# Designing a minibinder against a Dermacoccus flavin reductase family protein

Target sequence: MLPTAPPHTEIVVSVVKPDLRPVFRRAVSSVWVITTAGEAGPVGLTALSVHSVSVDPPLVSFNISRTSHSLASIVRTGRVALHLLDENQGQLMTRFAGPREARFRDDGLWSWDRTGLPRLTDVAARLTATVRDAHEAGDSCLIVAEVDSAEHVADRGPLAHHNGAHHSVSPSVSRTTNGVR

Starting binder, 75 residues: DDREALERFRRAADELIRGEAASPDQVLSSGFYLYNRVGPASEYREEARRLRDRALASGKIPARLQEPFRDLFEA

In silico complex, binder last:
């Protein structure tokens, strides 16, 4: 029987509080940069938590730290662009995880799109989305957004993140696939 | 609120026109933020357009941003 809980249910996993960091260092993530138009300037940050939630309606989710300076802008603007970084764009991953004042240099790596969202140049895929829900979840806020537009570049490999470093992705050798004609 | 977003856009535009700290990208971002909040039918839209036009006329908008500024509040 599932436990009965008050309206603000908390899942209790163990008596000893687990440390998730060593576990998630072993996981692989795709690398995204999320952008929007803030009150005081363009806003953007690197995100490792963008996931497809629904195809119809087209929904995605992502997590933003509650202490991120970008969270308020994202929620207040209610619109975002999400950029799947290309395997050669580790520098953009580092830039948008670094100091805010260095993120939006006038160096040709970004521009404004016609709907008022920053666009990063030469990414593997780009979504624009409208924020539908924002849920507090511990030290983070889980955002659900409905996708307004989607574009991708065929044959571009994505940037992967693993164990504090970024990587390209190569297919595994598959014995079954290699036998098919 | 919407009036607060308009006043922030006004302040940024005035700073740019006067050659103060606001960059053209900061002003444009504030304008897009305002537009996303007030929409095309807002009573503030005409005042925002006048501020945009003053910024465009100032000579402080680089070529790469002139079309984004002209399009601001026109959808």
């Amino acid at each position: 029987m599932l436990p009965t809980a008050p309206p603000h249910t908390e899942i209790v996993v163990s008596v000893v509080k687990p440390d998730l960091r060593p576990v998630f260092r072993r996981a692989v993530s795709s690398v995204w940069v999320i952008t929007t138009a803030g009150e005081a300037g363009p806003v953007g940050l690197t995100a490792l938590s963008v996931h497809s939630v629904s195809v119809d309606p087209p929904l995605v989710s992502f997590n933003i730290s509650r202490t991120s300076h970008s969270l308020a802008s994202i929620v207040r603007t209610g619109r975002v662009a999400l950029h799947l970084l290309d395997e050669n764009q580790g520098q953009l991953m580092t830039r948008f995880a670094g100091p805010r004042e260095a993120r939006f240099r006038d160096d040709g790596l970004w521009s404004w799109d016609r709907t008022g969202l920053p666009r990063l140049t030469d990414v593997a895929a780009r979504l624009t989305a409208t924020v539908r829900d924002a849920h507090e979840a511990g030290d983070s806020c889980l955002i659900v957004a409905e996708v307004d537009s989607a574009e991708h570049v065929a044959d571009r490999g994505p940037l992967a993140h693993h164990n504090g470093a970024h990587h390209s992705v190569s297919p595994s050798v598959s014995r079954t696939t290699n036998g098919v004609r | 609120d919407d009036r607060e977003a308009l006043e922030r856009f006004r302040r940024a535009a005035d700073e740019l026109i006067r050659g103060e700290a606001a960059s053209p990208d900061q002003v444009l971002s504030s304008g897009f933020y305002l537009y996303n909040r007030v929409g095309p039918a807002s009573e503030y839209r005409e005042e925002a357009r006048r501020l945009r036009d003053r910024a465009l006329a100032s000579g402080k908008i680089p070529a790469r941003l002139q079309e984004p500024f002209r399009d601001l509040f026109e959808a």

The site combines a target loop around Glu39, a strand carrying Trp112, and nearby Asp106 and Arg114. Binder helix 2 supplies most contacts, flanked by helices 1 and 4. All structures and binding effects here come from computation, not experiment. Each step replaces binder residues in the working design, the best so far, and is judged against it.

## Step 1: phenylalanine in place of Leu28, alanine in place of Phe32

Q: What do these helix 2 replacements do?

A: They are predicted to diminish binding. Phe28 reaches target Trp112 and Gly116, but Ala32 loses Trp112. The new ring apparently cannot compensate for the one removed.

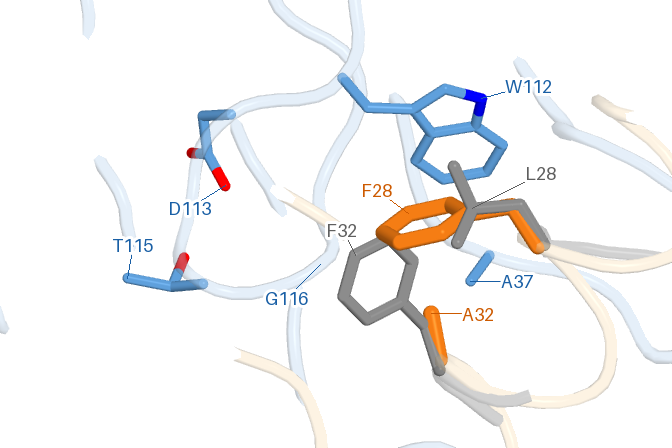
Phe28 and Ala32 near target Trp112 and Gly116, with old side chains gray, new ones orange and target residues blue. Dashes in these pictures mark polar contacts in a single prediction; the text goes by what most predictions agree on, which may be fewer bonds.

## Step 2: methionine in place of Phe32

Q: How does a flexible hydrophobic side chain fare?

A: The predicted effect is strongly negative, and no reliable pose emerges. Phe32 lies against target Trp112 and Gly116, so its flat ring may matter beyond hydrophobicity alone.

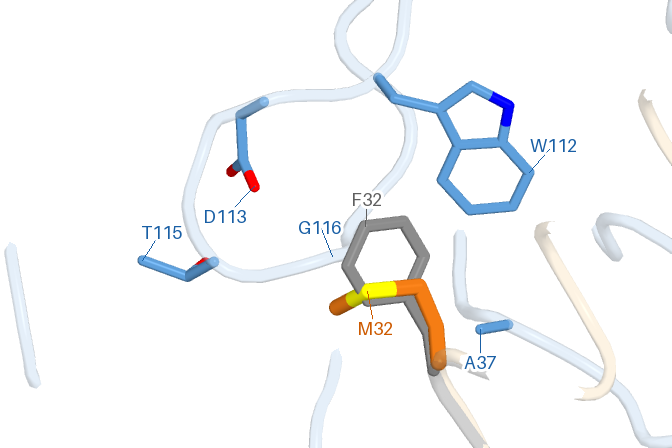
Met32, overlaid on the earlier pose, near target Trp112 and Gly116.

## Step 3: tyrosine in place of Arg8 and Asn36, histidine in place of Tyr33, asparagine in place of Arg64

Q: What follows from changing three helices together?

A: The predicted effect is about neutral. His33 hydrogen-bonds to target Ala37 and Thr77, and Tyr36 to the Thr115 backbone, but salt bridges to target Glu39 and Asp106 disappear. Gains and losses may cancel, and the working design stays.

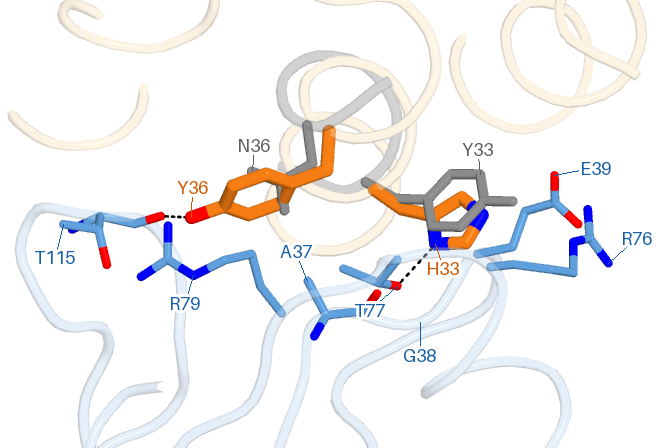
His33 and Tyr36 near target Ala37, Thr77, Arg79 and Thr115.

## Step 4: threonine in place of Arg8, aspartate in place of Glu67

Q: What happens when both side chains shorten?

A: The pair is predicted to boost binding and is carried forward. Thr8, in helix 1, trades a salt bridge with target Glu39 for a hydrogen bond. Asp67, in helix 4, loses the bridge to target Arg114, while binder Arg37 gains a hydrogen bond to the target's Arg76 backbone. These contacts do not clearly explain the gain.

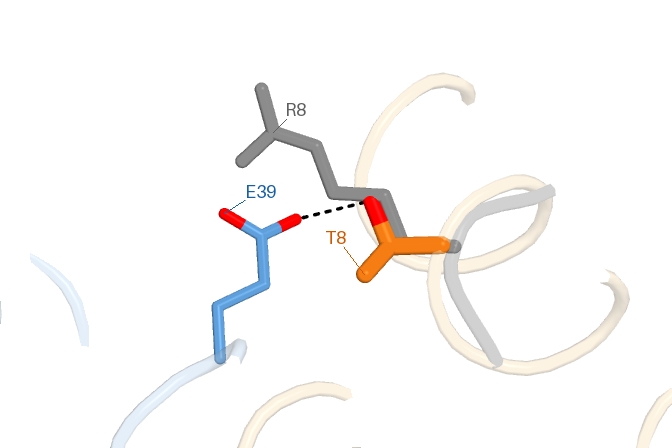
Thr8 in place of Arg8, beside target Glu39.

## Step 5: methionine in place of Leu28, lysine in place of Leu65, alanine in place of Pro68, arginine in place of Ala75

Q: How does the complex respond to these four?

A: They are predicted to stabilize it, and all enter the working design. Met28 keeps contact with target Trp112, which Ala68 now touches too. Lys65 forms a salt bridge with target Asp106, and Arg75 hydrogen-bonds to the target's Arg114 backbone despite their like charges. Helix 4 seems better engaged, though no single replacement can be credited.

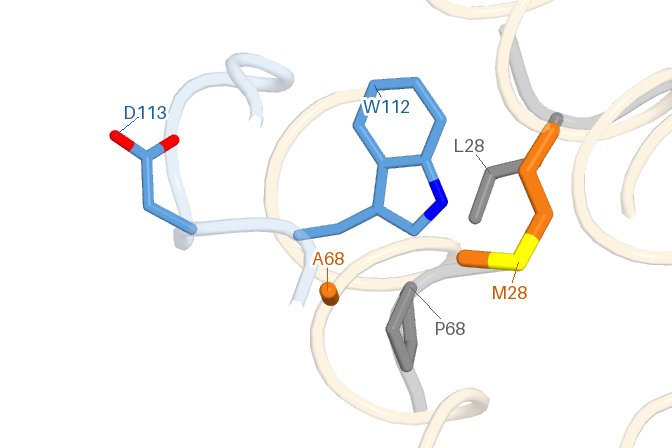
Met28 and Ala68 near target Trp112 and Asp113.

## Step 6: arginine in place of Tyr33

Q: What does a positive charge do here in helix 2?

A: It is predicted to diminish binding sharply. Arg33 hydrogen-bonds to target Ala37 and Thr77 but gives up tyrosine's packing against Arg76 and Thr77. Histidine keeps that packing in step 3, suggesting that a ring suits this spot better than a cation near target Arg76.

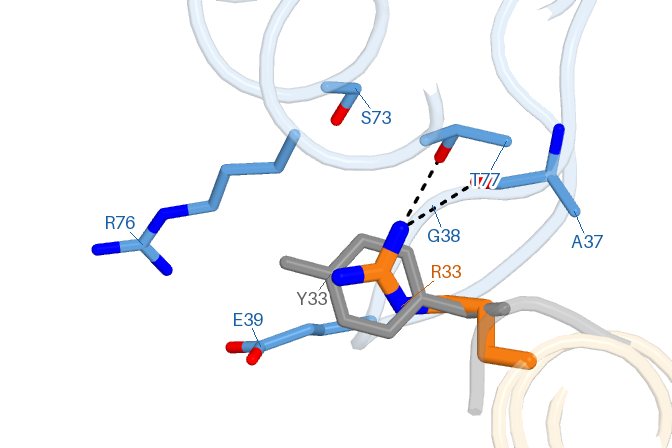
Arg33 near target Ala37, Glu39, Arg76 and Thr77.

## Step 7: alanine in place of Phe32, leucine in place of Ala68

Q: What comes of shifting bulk from helix 2 to helix 4?

A: The predicted effect is negative. Leu68 touches target Trp112, as alanine already does, while Ala32 loses that contact. As in step 1, bulk elsewhere seems no substitute for the ring.

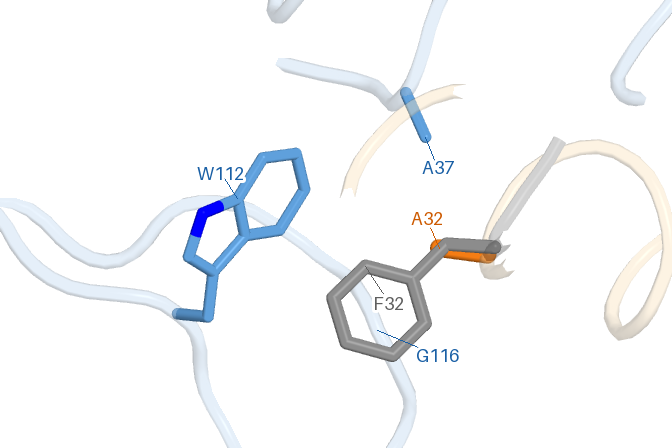
Ala32 near target Ala37, Trp112 and Gly116.

## Step 8: asparagine in place of Ser29, aspartate in place of Phe32, alanine in place of Lys65, histidine in place of Arg75

Q: How does this combination fare?

A: It is predicted to destabilize the complex severely, leaving the binder's placement uncertain. It removes Phe32's ring, Lys65's salt bridge and the serine that hydrogen-bonds to the backbone of target Gly38 and Gly41. Their separate costs are unknown.

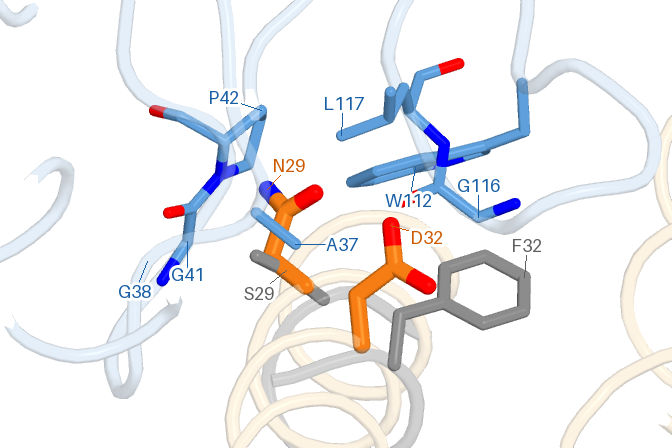
Asn29 and Asp32, overlaid on the earlier pose, near target Gly38, Gly41 and Trp112.

## Step 9: serine in place of Asp25, leucine in place of Lys65

Q: What if these two charges go?

A: The predicted effect is strongly negative. Ser25, in helix 2, only grazes the target, losing aspartate's hydrogen bond to Trp112 and packing against Trp110. Leu65 cannot form a salt bridge with target Asp106. Either loss could be responsible.

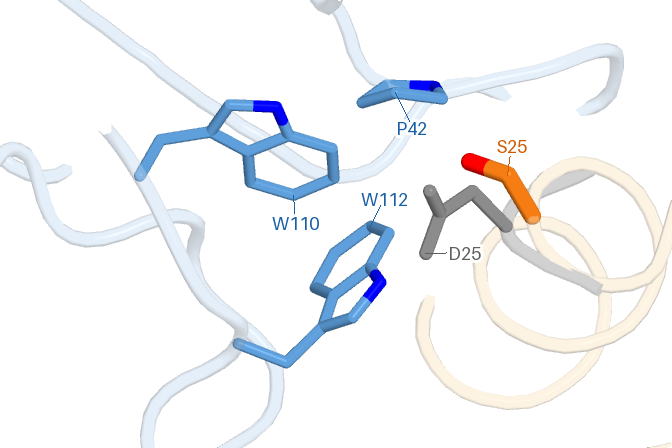
Ser25 near target Pro42, Trp110 and Trp112.

## Step 10: alanine in place of Leu72

Q: What does trimming this helix 4 residue do?

A: It is predicted to boost binding, and the working design keeps it. Ala72 still touches target Thr115 and gains a hydrogen bond between its backbone and that of target Arg114. The smaller side chain probably lets the helix settle closer.

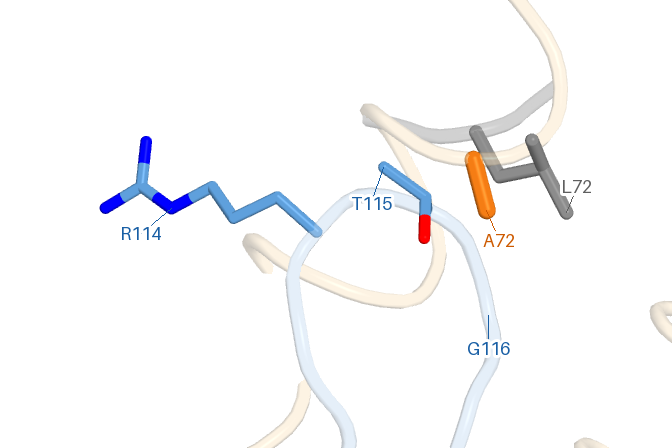
Ala72 beside target Arg114, Thr115 and Gly116.

## Step 11: asparagine in place of Phe32

Q: How does a polar amide fare here?

A: It is predicted to destabilize the complex greatly, with no dependable pose. A small amide is probably a poor cover for target Trp112 and Gly116.

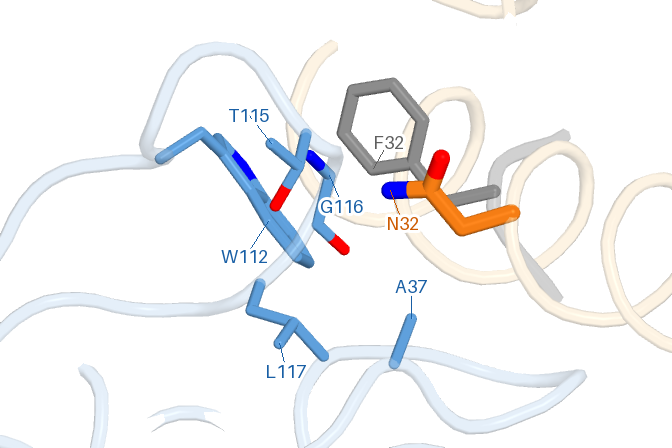
Asn32, overlaid on the earlier pose, near target Trp112 and Gly116.

## Step 12: asparagine in place of Glu4, tyrosine in place of Ala5, isoleucine in place of Asp25, threonine in place of Arg75

Q: What is their combined effect?

A: Together they are predicted to diminish binding. Asn4 remains peripheral, and Tyr5 gains contact with target Glu39. Ile25 rests against target Pro42, Asp106 and Trp110 but cannot hydrogen-bond to Trp112, and Thr75 lets go of target Thr115. The losses seem to outweigh the added packing.

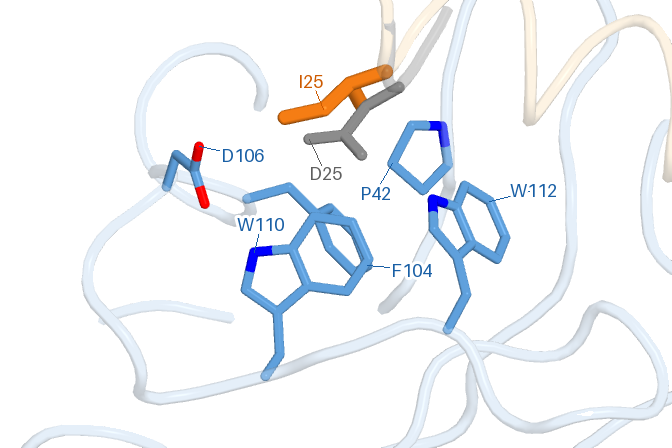
Ile25 near target Pro42, Asp106, Trp110 and Trp112.

## Step 13: glutamine in place of Glu4, glutamate in place of Asp25, isoleucine in place of Phe32, serine in place of Asp71

Q: How do these replacements affect the complex?

A: The predicted effect is negative. Gln4 remains peripheral, and Ile32 keeps contact with target Trp112, though without a ring. Glu25 retains the charge but loses the Trp112 hydrogen bond, hinting that length matters. Ser71 trades a salt bridge with target Arg114 for a hydrogen bond to its backbone.

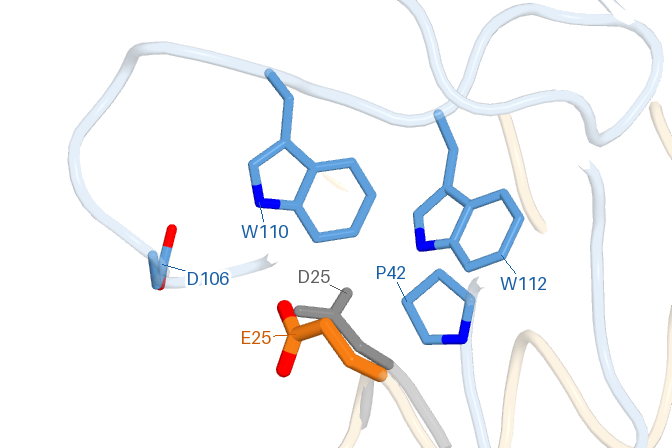
Glu25 near target Asp106, Trp110 and Trp112.

## Step 14: methionine in place of Ala5, tyrosine in place of Asp25 and Arg75, glutamate in place of Ser29

Q: What does this set do?

A: It is predicted to diminish binding drastically, and no trustworthy pose results. Tyr25 and Glu29 displace two short hydrogen-bonding residues and may crowd the target around Gly41 and Trp112.

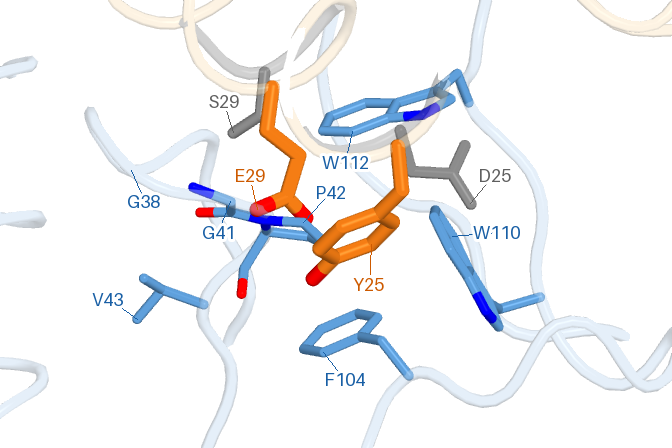
Tyr25 and Glu29, overlaid on the earlier pose, near target Gly41, Pro42 and Trp112.

## Step 15: tryptophan in place of Phe32, alanine in place of Asp71

Q: What comes of a larger ring and one less charge?

A: The predicted effect is roughly neutral, so the working design stands. Trp32 keeps target Trp112 and Gly116 and also reaches Arg114 and Thr115. That may offset Ala71's lost salt bridge with Arg114 and the contacts shed by binder Ala68 and Ala72.

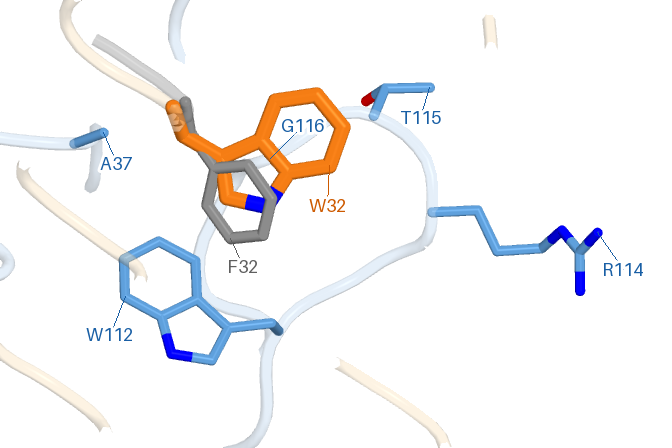
Trp32 near target Trp112, Arg114, Thr115 and Gly116.

## The final design

The best design overall comes from step 10: DDREALETFRRAADELIRGEAASPDQVMSSGFYLYNRVGPASEYREEARRLRDRALASGKIPARKQDAFRDAFER

It combines the replacements from steps 4, 5 and 10 and is predicted to bind far better than the start, with a confidently modelled interface. In this model, binder Asp67 does form a salt bridge with target Arg114.

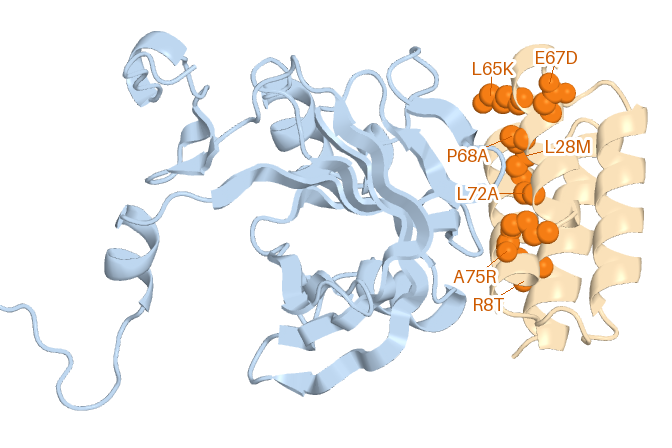
The final complex, with the target pale blue, the binder pale orange and side chains that differ from the start as orange spheres.

## What this target wants

In binder helix 2, the predictions favor aromatic rings at position 32, against target Trp112 and Gly116, and at 33, against target Arg76 and Thr77. They also appear to favor Asp25 and Ser29 as short hydrogen-bonding residues, although both are only replaced alongside others.

In helix 4, they favor alanine at 72, close to the target backbone. The best design also sets Arg64 and Lys65 against target Asp106, and Asp67 and Asp71 against target Arg114, though none is tested alone.

The predictions argue against non-aromatic residues at 32, arginine at 33 and, more tentatively, larger side chains at 25 or 29.